Designing a minibinder for Immunity protein 53

The target is Immunity protein 53 from Actinomycetes, or possibly one domain of it.

Target sequence: MSAFRFVQDWYAAQCDGEWEHEFGMTIKTLDNPGWIFEIDIAHTSADGRRLTKALTEPGPARWIWSWCDGRKFGAACDPASLEDAFARFRAFIEKTL

Starting binder: QNYYEEFYTRKFTKENAIEYVEKKLERLRRRKDDSEEGKKIIAEYEEFLEMLKTKSIEEIKREQEEKFEKADNEVLVDIMVLVMLIVRNLQ

In silico complex, binder last:
Amino acid sequence: MSAFRFVQDWYAAQCDGEWEHEFGMTIKTLDNPGWIFEIDIAHTSADGRRLTKALTEPGPARWIWSWCDGRKFGAACDPASLEDAFARFRAFIEKTL
Amino acid sequence: QNYYEEFYTRKFTKENAIEYVEKKLERLRRRKDDSEEGKKIIAEYEEFLEMLKTKSIEEIKREQEEKFEKADNEVLVDIMVLVMLIVRNLQ
């Protein structure tokens, strides 16, 4: 399963008629350039789970930052690494970071 | 080769970062965002610009890592990426 499909399916599983009215996700471009991806984990099974800010550099032009403060997971990355940012969220949810 | 590949692999110096931040501030000021958030964004880049001109990269890295540990926003991500590029060039 692709990391994009994981994020899509995870979000869909959180929707229960209440959660999606208060919480959600955003994906937007950065003018660095790059992407920032943020998704709420509050009031989910992951509520309160933290991730210390970390940088991953899979290649010379590639960078991914990821973090979670216990309520919202975030990742930022270079223009070519959005799928990798989604993979960081998957790993965070699956507790394989 | 795409522009971003050249940008993220170039030999980045404090001088390059100063130029980057100066252009960033020029664009932000042209937007004329008078909100408290807009003013805070400009102030954050102005503070970083002063650090680039007056502090060692080791001091900058330590201070910016401390800020980034306590907060997570687009400005701090942008700044940390610039710090990463400078540090990479020194290794």

All structures and outcomes here are computed predictions, with no experimental check.

Q: What do the binder changes Y4W and Y20R do?

A: Predicted binding is stronger. In the first helix, W4 keeps tyrosine's contacts with target P79 and A80 and extends to target A61 and D78. In the second helix, R20 hydrogen-bonds to the backbone of target D31 and N32, which Y20 only brushed. Either gain could be responsible. This design becomes the template, the running best on which trials build.

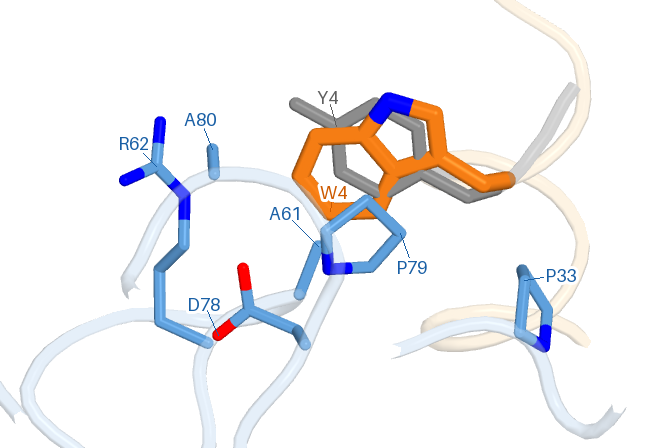
Y4W near target A61, D78, P79 and A80, with the old side chain gray, the new one orange and target residues blue. These views use one predicted model apiece and draw its polar contacts as dashes; the text follows the consensus of the predictions, so the two can differ.

Q: How does the template respond to Y8A and E69Q?

A: Computed binding goes down sharply, so neither is kept. Y8 lies against target N32, P33, A61 and W63 and hydrogen-bonds to the P33 backbone, while alanine retains only A61. Binder loop position 69 grazes the target either way, making the missing tyrosine the likelier cause.

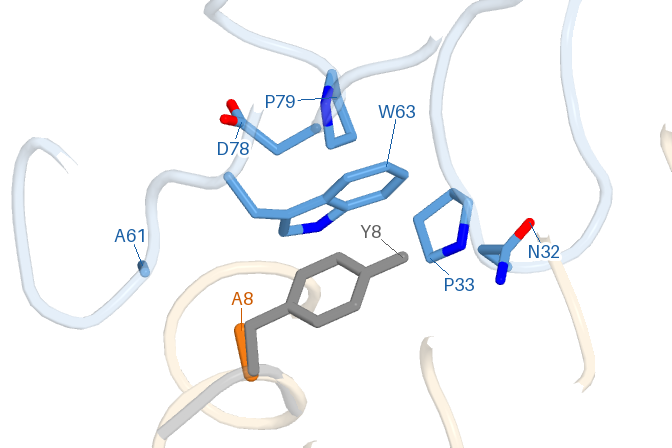
Y8A with target N32, P33, A61 and W63.

Q: What about F7H with E74R?

A: The pair comes out behind in the prediction and is dropped. H7 gains a hydrogen bond to the target N32 backbone. R74, in the fifth helix, touches more of the target than glutamate did, but brings its positive charge near target K28, a possible repulsion.

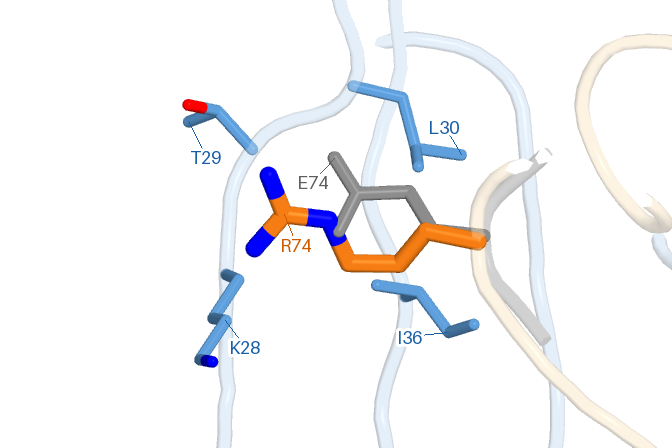
E74R with target K28, L30 and I36.

Q: What follows from Y8W and E74F?

A: They are predicted to destabilize the complex greatly and are discarded. Tryptophan lacks tyrosine's hydroxyl and loses both the hydrogen bond to target P33 and the contact with target W63. F74 trades target L30 for I36. Alanine at position 8 lost the same bond, suggesting that it matters.

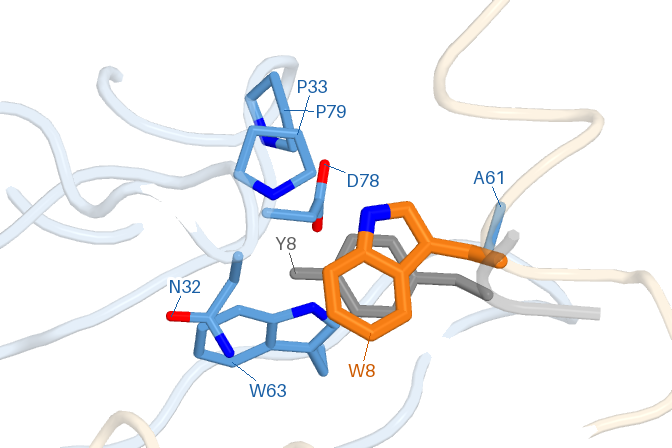
Y8W with target P33, A61 and W63.

Q: What happens with K24L and D72E?

A: Predicted binding is much weaker, and the template stays. Uncharged L24 cannot form lysine's salt bridge with target D31, and binder R20 loses its bond to that residue too. In the binder loop, E72 gives up aspartate's hydrogen bond to target W67 and finds no lasting partner.

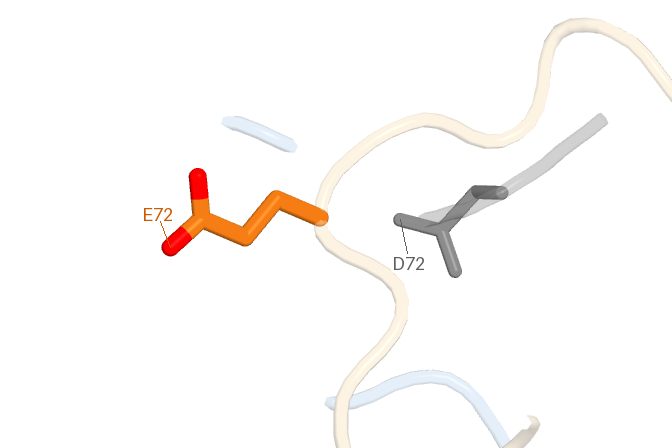
D72E, with the old binder overlaid on the new pose and no target residue near enough to draw.

Q: And K70P with D72G?

A: These loop changes are predicted to be beneficial and join the template. P70 meets target D69, whereas lysine had no stable contact. G72 gives up the bond to target W67 but removes a negative charge near target D69. That relief may help, as may a loop reshaped by rigid proline and flexible glycine.

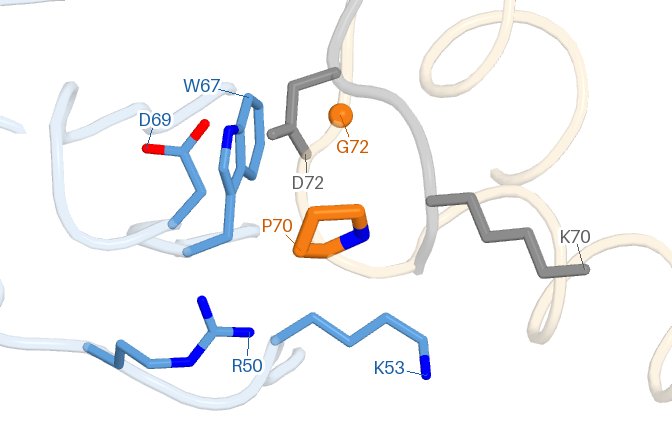
D72G and K70P with target K53, W67 and D69.

Q: How do R20Y and A71S fare?

A: Computed binding goes down, so both are rejected. Restoring tyrosine removes R20's hydrogen bond to the target N32 backbone, and S71 loses alanine's contact with target D69. The result fits a useful role for arginine without isolating it.

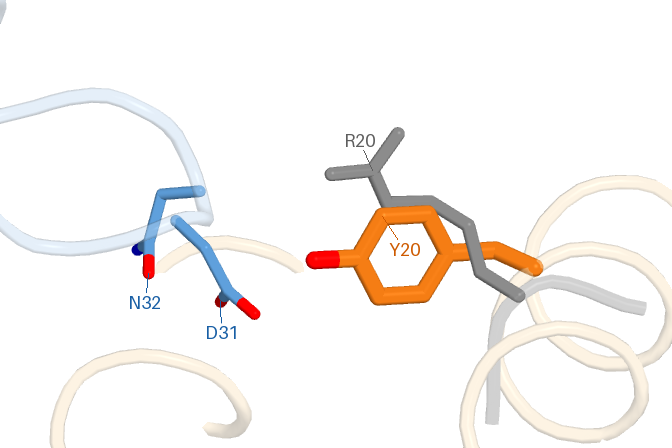
R20Y with target D31 and N32.

Q: What is the effect of V81M and R88M?

A: These fifth-helix changes are predicted to be deleterious and are not kept. M81 adds target W65 to valine's contact with W63. Uncharged M88, however, forfeits arginine's salt bridge with target E57 and its hydrogen bond to the target P60 backbone, which probably outweighs the gain.

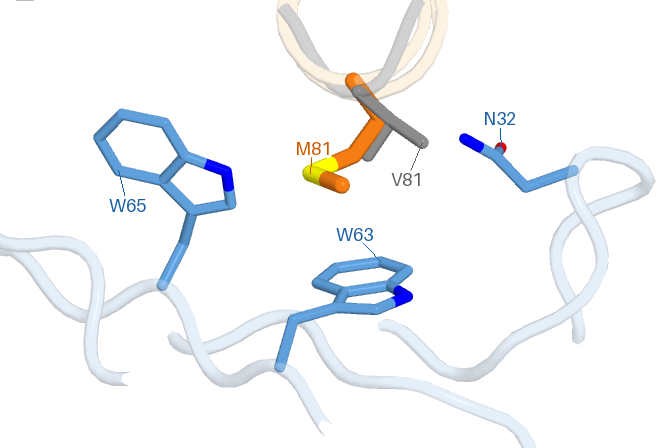
V81M with target N32, W63 and W65.

Q: And if those positions take V81A and R88Y?

A: The design comes out far behind in the prediction and is set aside. A81 is too short to do more than skim target W63. Y88 rests against target E57 but replaces neither of arginine's polar interactions. Both losses may contribute.

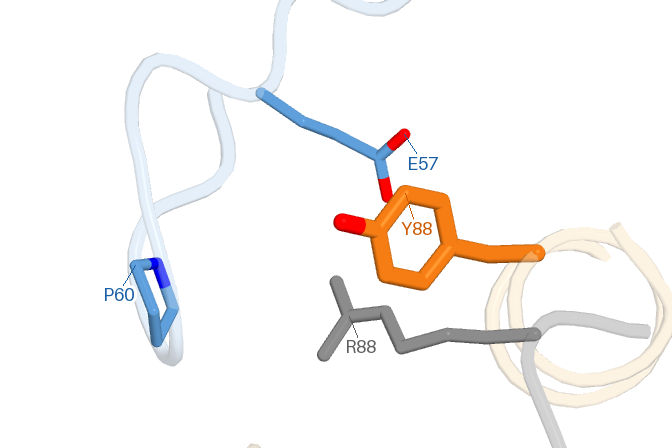
R88Y with target E57 and P60.

Q: What do F7T and A71Y bring?

A: Predicted binding is weaker, leaving the template as it is. Binder position 7 only brushes target N32 and P33, before and after. Y71 leaves target D69 and scarcely reaches E38. These small shifts do not clearly explain the result.

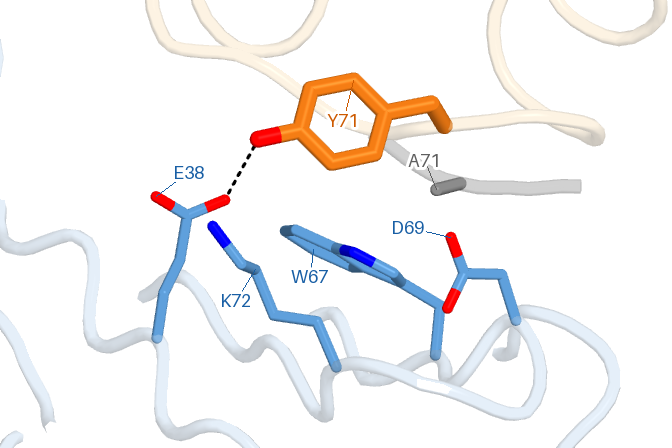
A71Y with target E38, W67 and D69.

Q: What comes of M80V with R88F?

A: Computed binding drops steeply, and neither is retained. V80 still touches target W65, as methionine did. F88 lies against target E57 but can form neither a salt bridge nor a side-chain hydrogen bond, so arginine's removal is the likelier cause.

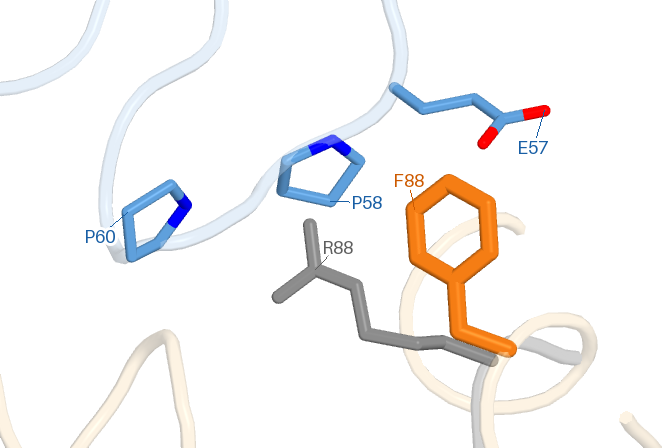
R88F with target E57 and P60.

Q: How about E5M and V77W?

A: They are predicted to be strongly deleterious and are dropped. M5 keeps glutamate's contact with target A61. V77 nestles among target W63, W67 and A76, whereas tryptophan loses W63 and spreads to I36 and W65. The large ring may fit poorly despite its wider reach.

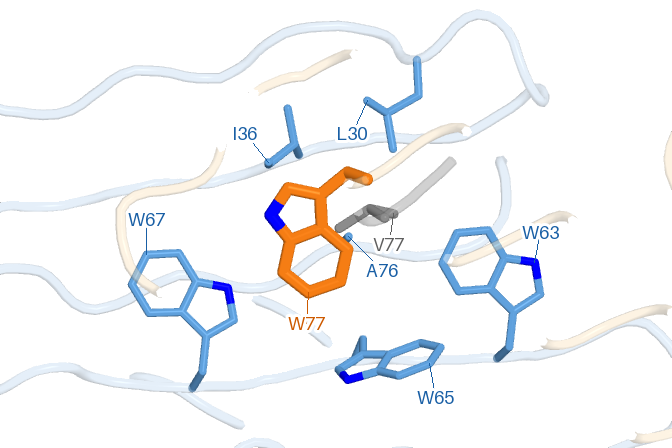
V77W with target I36, W63, W65, W67 and A76.

Q: What do R27F and R88Q do?

A: Predicted binding is far weaker, so the template stands. F27, in the second helix, loses arginine's salt bridge with target D31. Q88 hydrogen-bonds to target E57 but lacks the charge and the bond to target P60. Charge pairing at either acidic site may be what is missed.

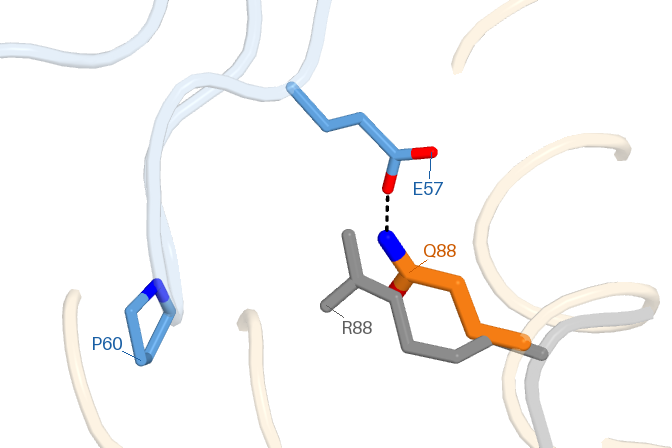
R88Q with target E57 and P60.

Q: What happens with E5P and M84F?

A: The pair is predicted to destabilize the complex and is rejected. P5 retreats from target A61, and proline can strain a helix. F84 keeps target L55 but swaps W63 for E57, while binder R88 loses its bond to target P60. Flexible methionine may fit here better than a rigid ring.

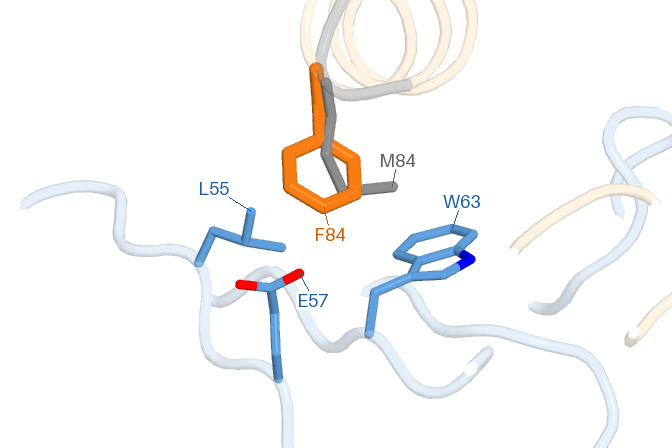
M84F with target L55, E57 and W63.

Q: What about A71V and G72V in the loop?

A: The changes are predicted to be roughly neutral and are not adopted. V71 loses contact with target D69, while V72 settles against target W67, which glycine only grazed. The effects may cancel, or both may be small.

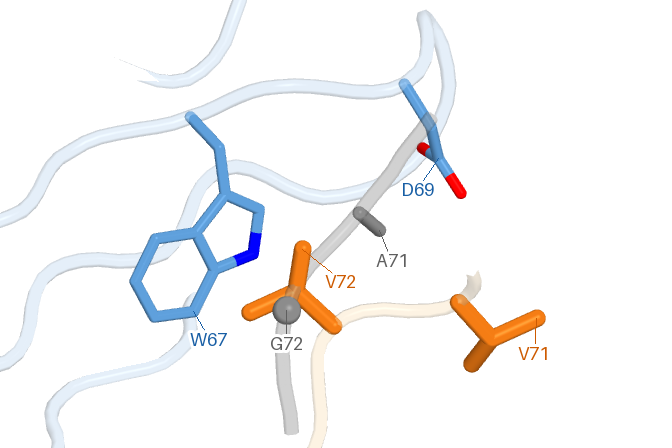
G72V and A71V with target W67 and D69.

Q: How do T9W and N73I turn out?

A: They come out far behind in the prediction and are discarded. W9 keeps target P60 but loses threonine's contact with A61. In the loop, I73 sits more closely against target I36 and W67 than asparagine did. The contacts do not account for so large a drop.

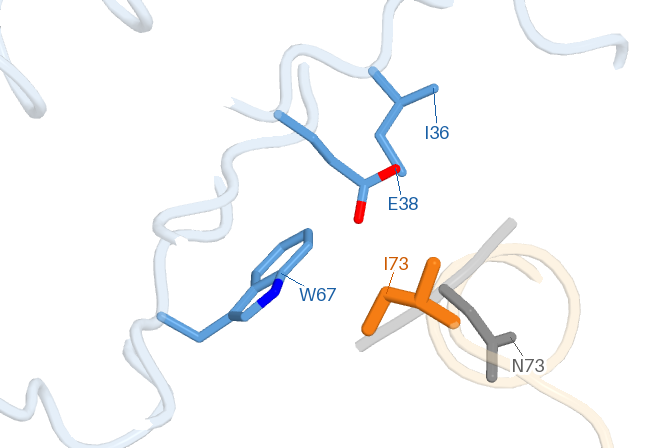
N73I with target I36, E38 and W67.

Q: What results from E5W and R88V?

A: Computed binding goes down a long way, and neither is kept. W5 adds target P60 to the existing contact with A61, but short V88 has no lasting contact with the target. Losing arginine's salt bridge and hydrogen bond is again the probable cost.

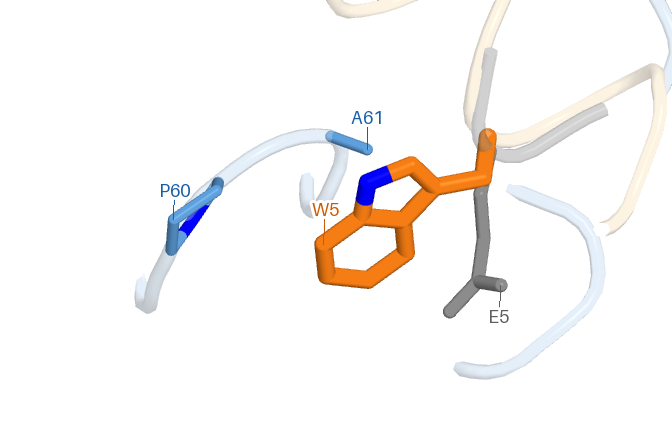
E5W with target P60 and A61.

Q: What do E74A and D78E do?

A: They are predicted to stabilize the complex and enter the template. A74 gives up a salt bridge with target K28 and contact with L30, touching I36 instead. Binder D78 sat near the like charge of target D31. The longer E78 reaches target L30, D31 and N32, hydrogen-bonding to the D31 backbone and, through its own backbone, to N32. That reach may explain the gain, though neither change is tested alone.

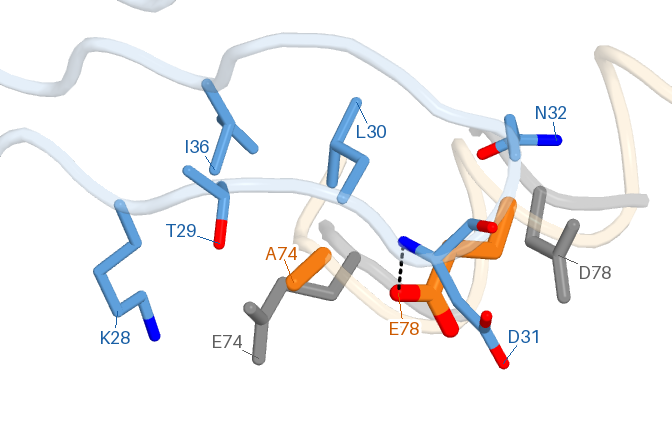
D78E and E74A with target K28, L30, D31, N32 and I36.

Q: Which design is best overall?

A: The one carrying Y4W, Y20R, K70P, D72G, E74A and D78E. It comes out far ahead of the start in the prediction, with a confidently modelled interface.

Final binder: QNYWEEFYTRKFTKENAIERVEKKLERLRRRKDDSEEGKKIIAEYEEFLEMLKTKSIEEIKREQEEKFEPAGNAVLVEIMVLVMLIVRNLQ

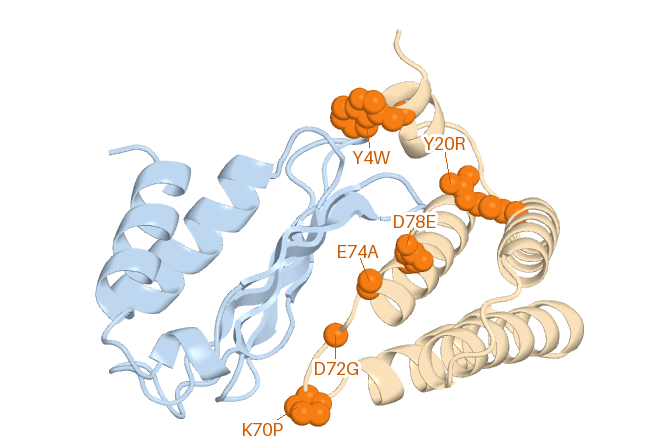
The final complex, with the target pale blue, the binder pale orange and side chains that differ from the start as orange spheres.

Q: What does this target want from a binder?

A: Because changes come in pairs, each position's role is an inference. The predictions favor aromatics in the binder's first helix: W4 across target A61, P79 and A80, and Y8 bonded to the target P33 backbone. They favor moderately sized hydrophobic side chains, V77, M80, V81 and M84, over the target's W63, W65 and W67 patch, alongside binder F68.

Around this core, they favor R88 for target E57 and P60, basic R20, K24 and R27 near target D31, and E78 reaching target D31 and N32. Binder P70, G72 and a small A74 also belong to the preferred design.

The predictions argue against replacing Y8 or R88, placing large rings at binder positions 77 or 84, and putting like charges beside target K28 or D69. Touching more of the target does not by itself mean stronger predicted binding.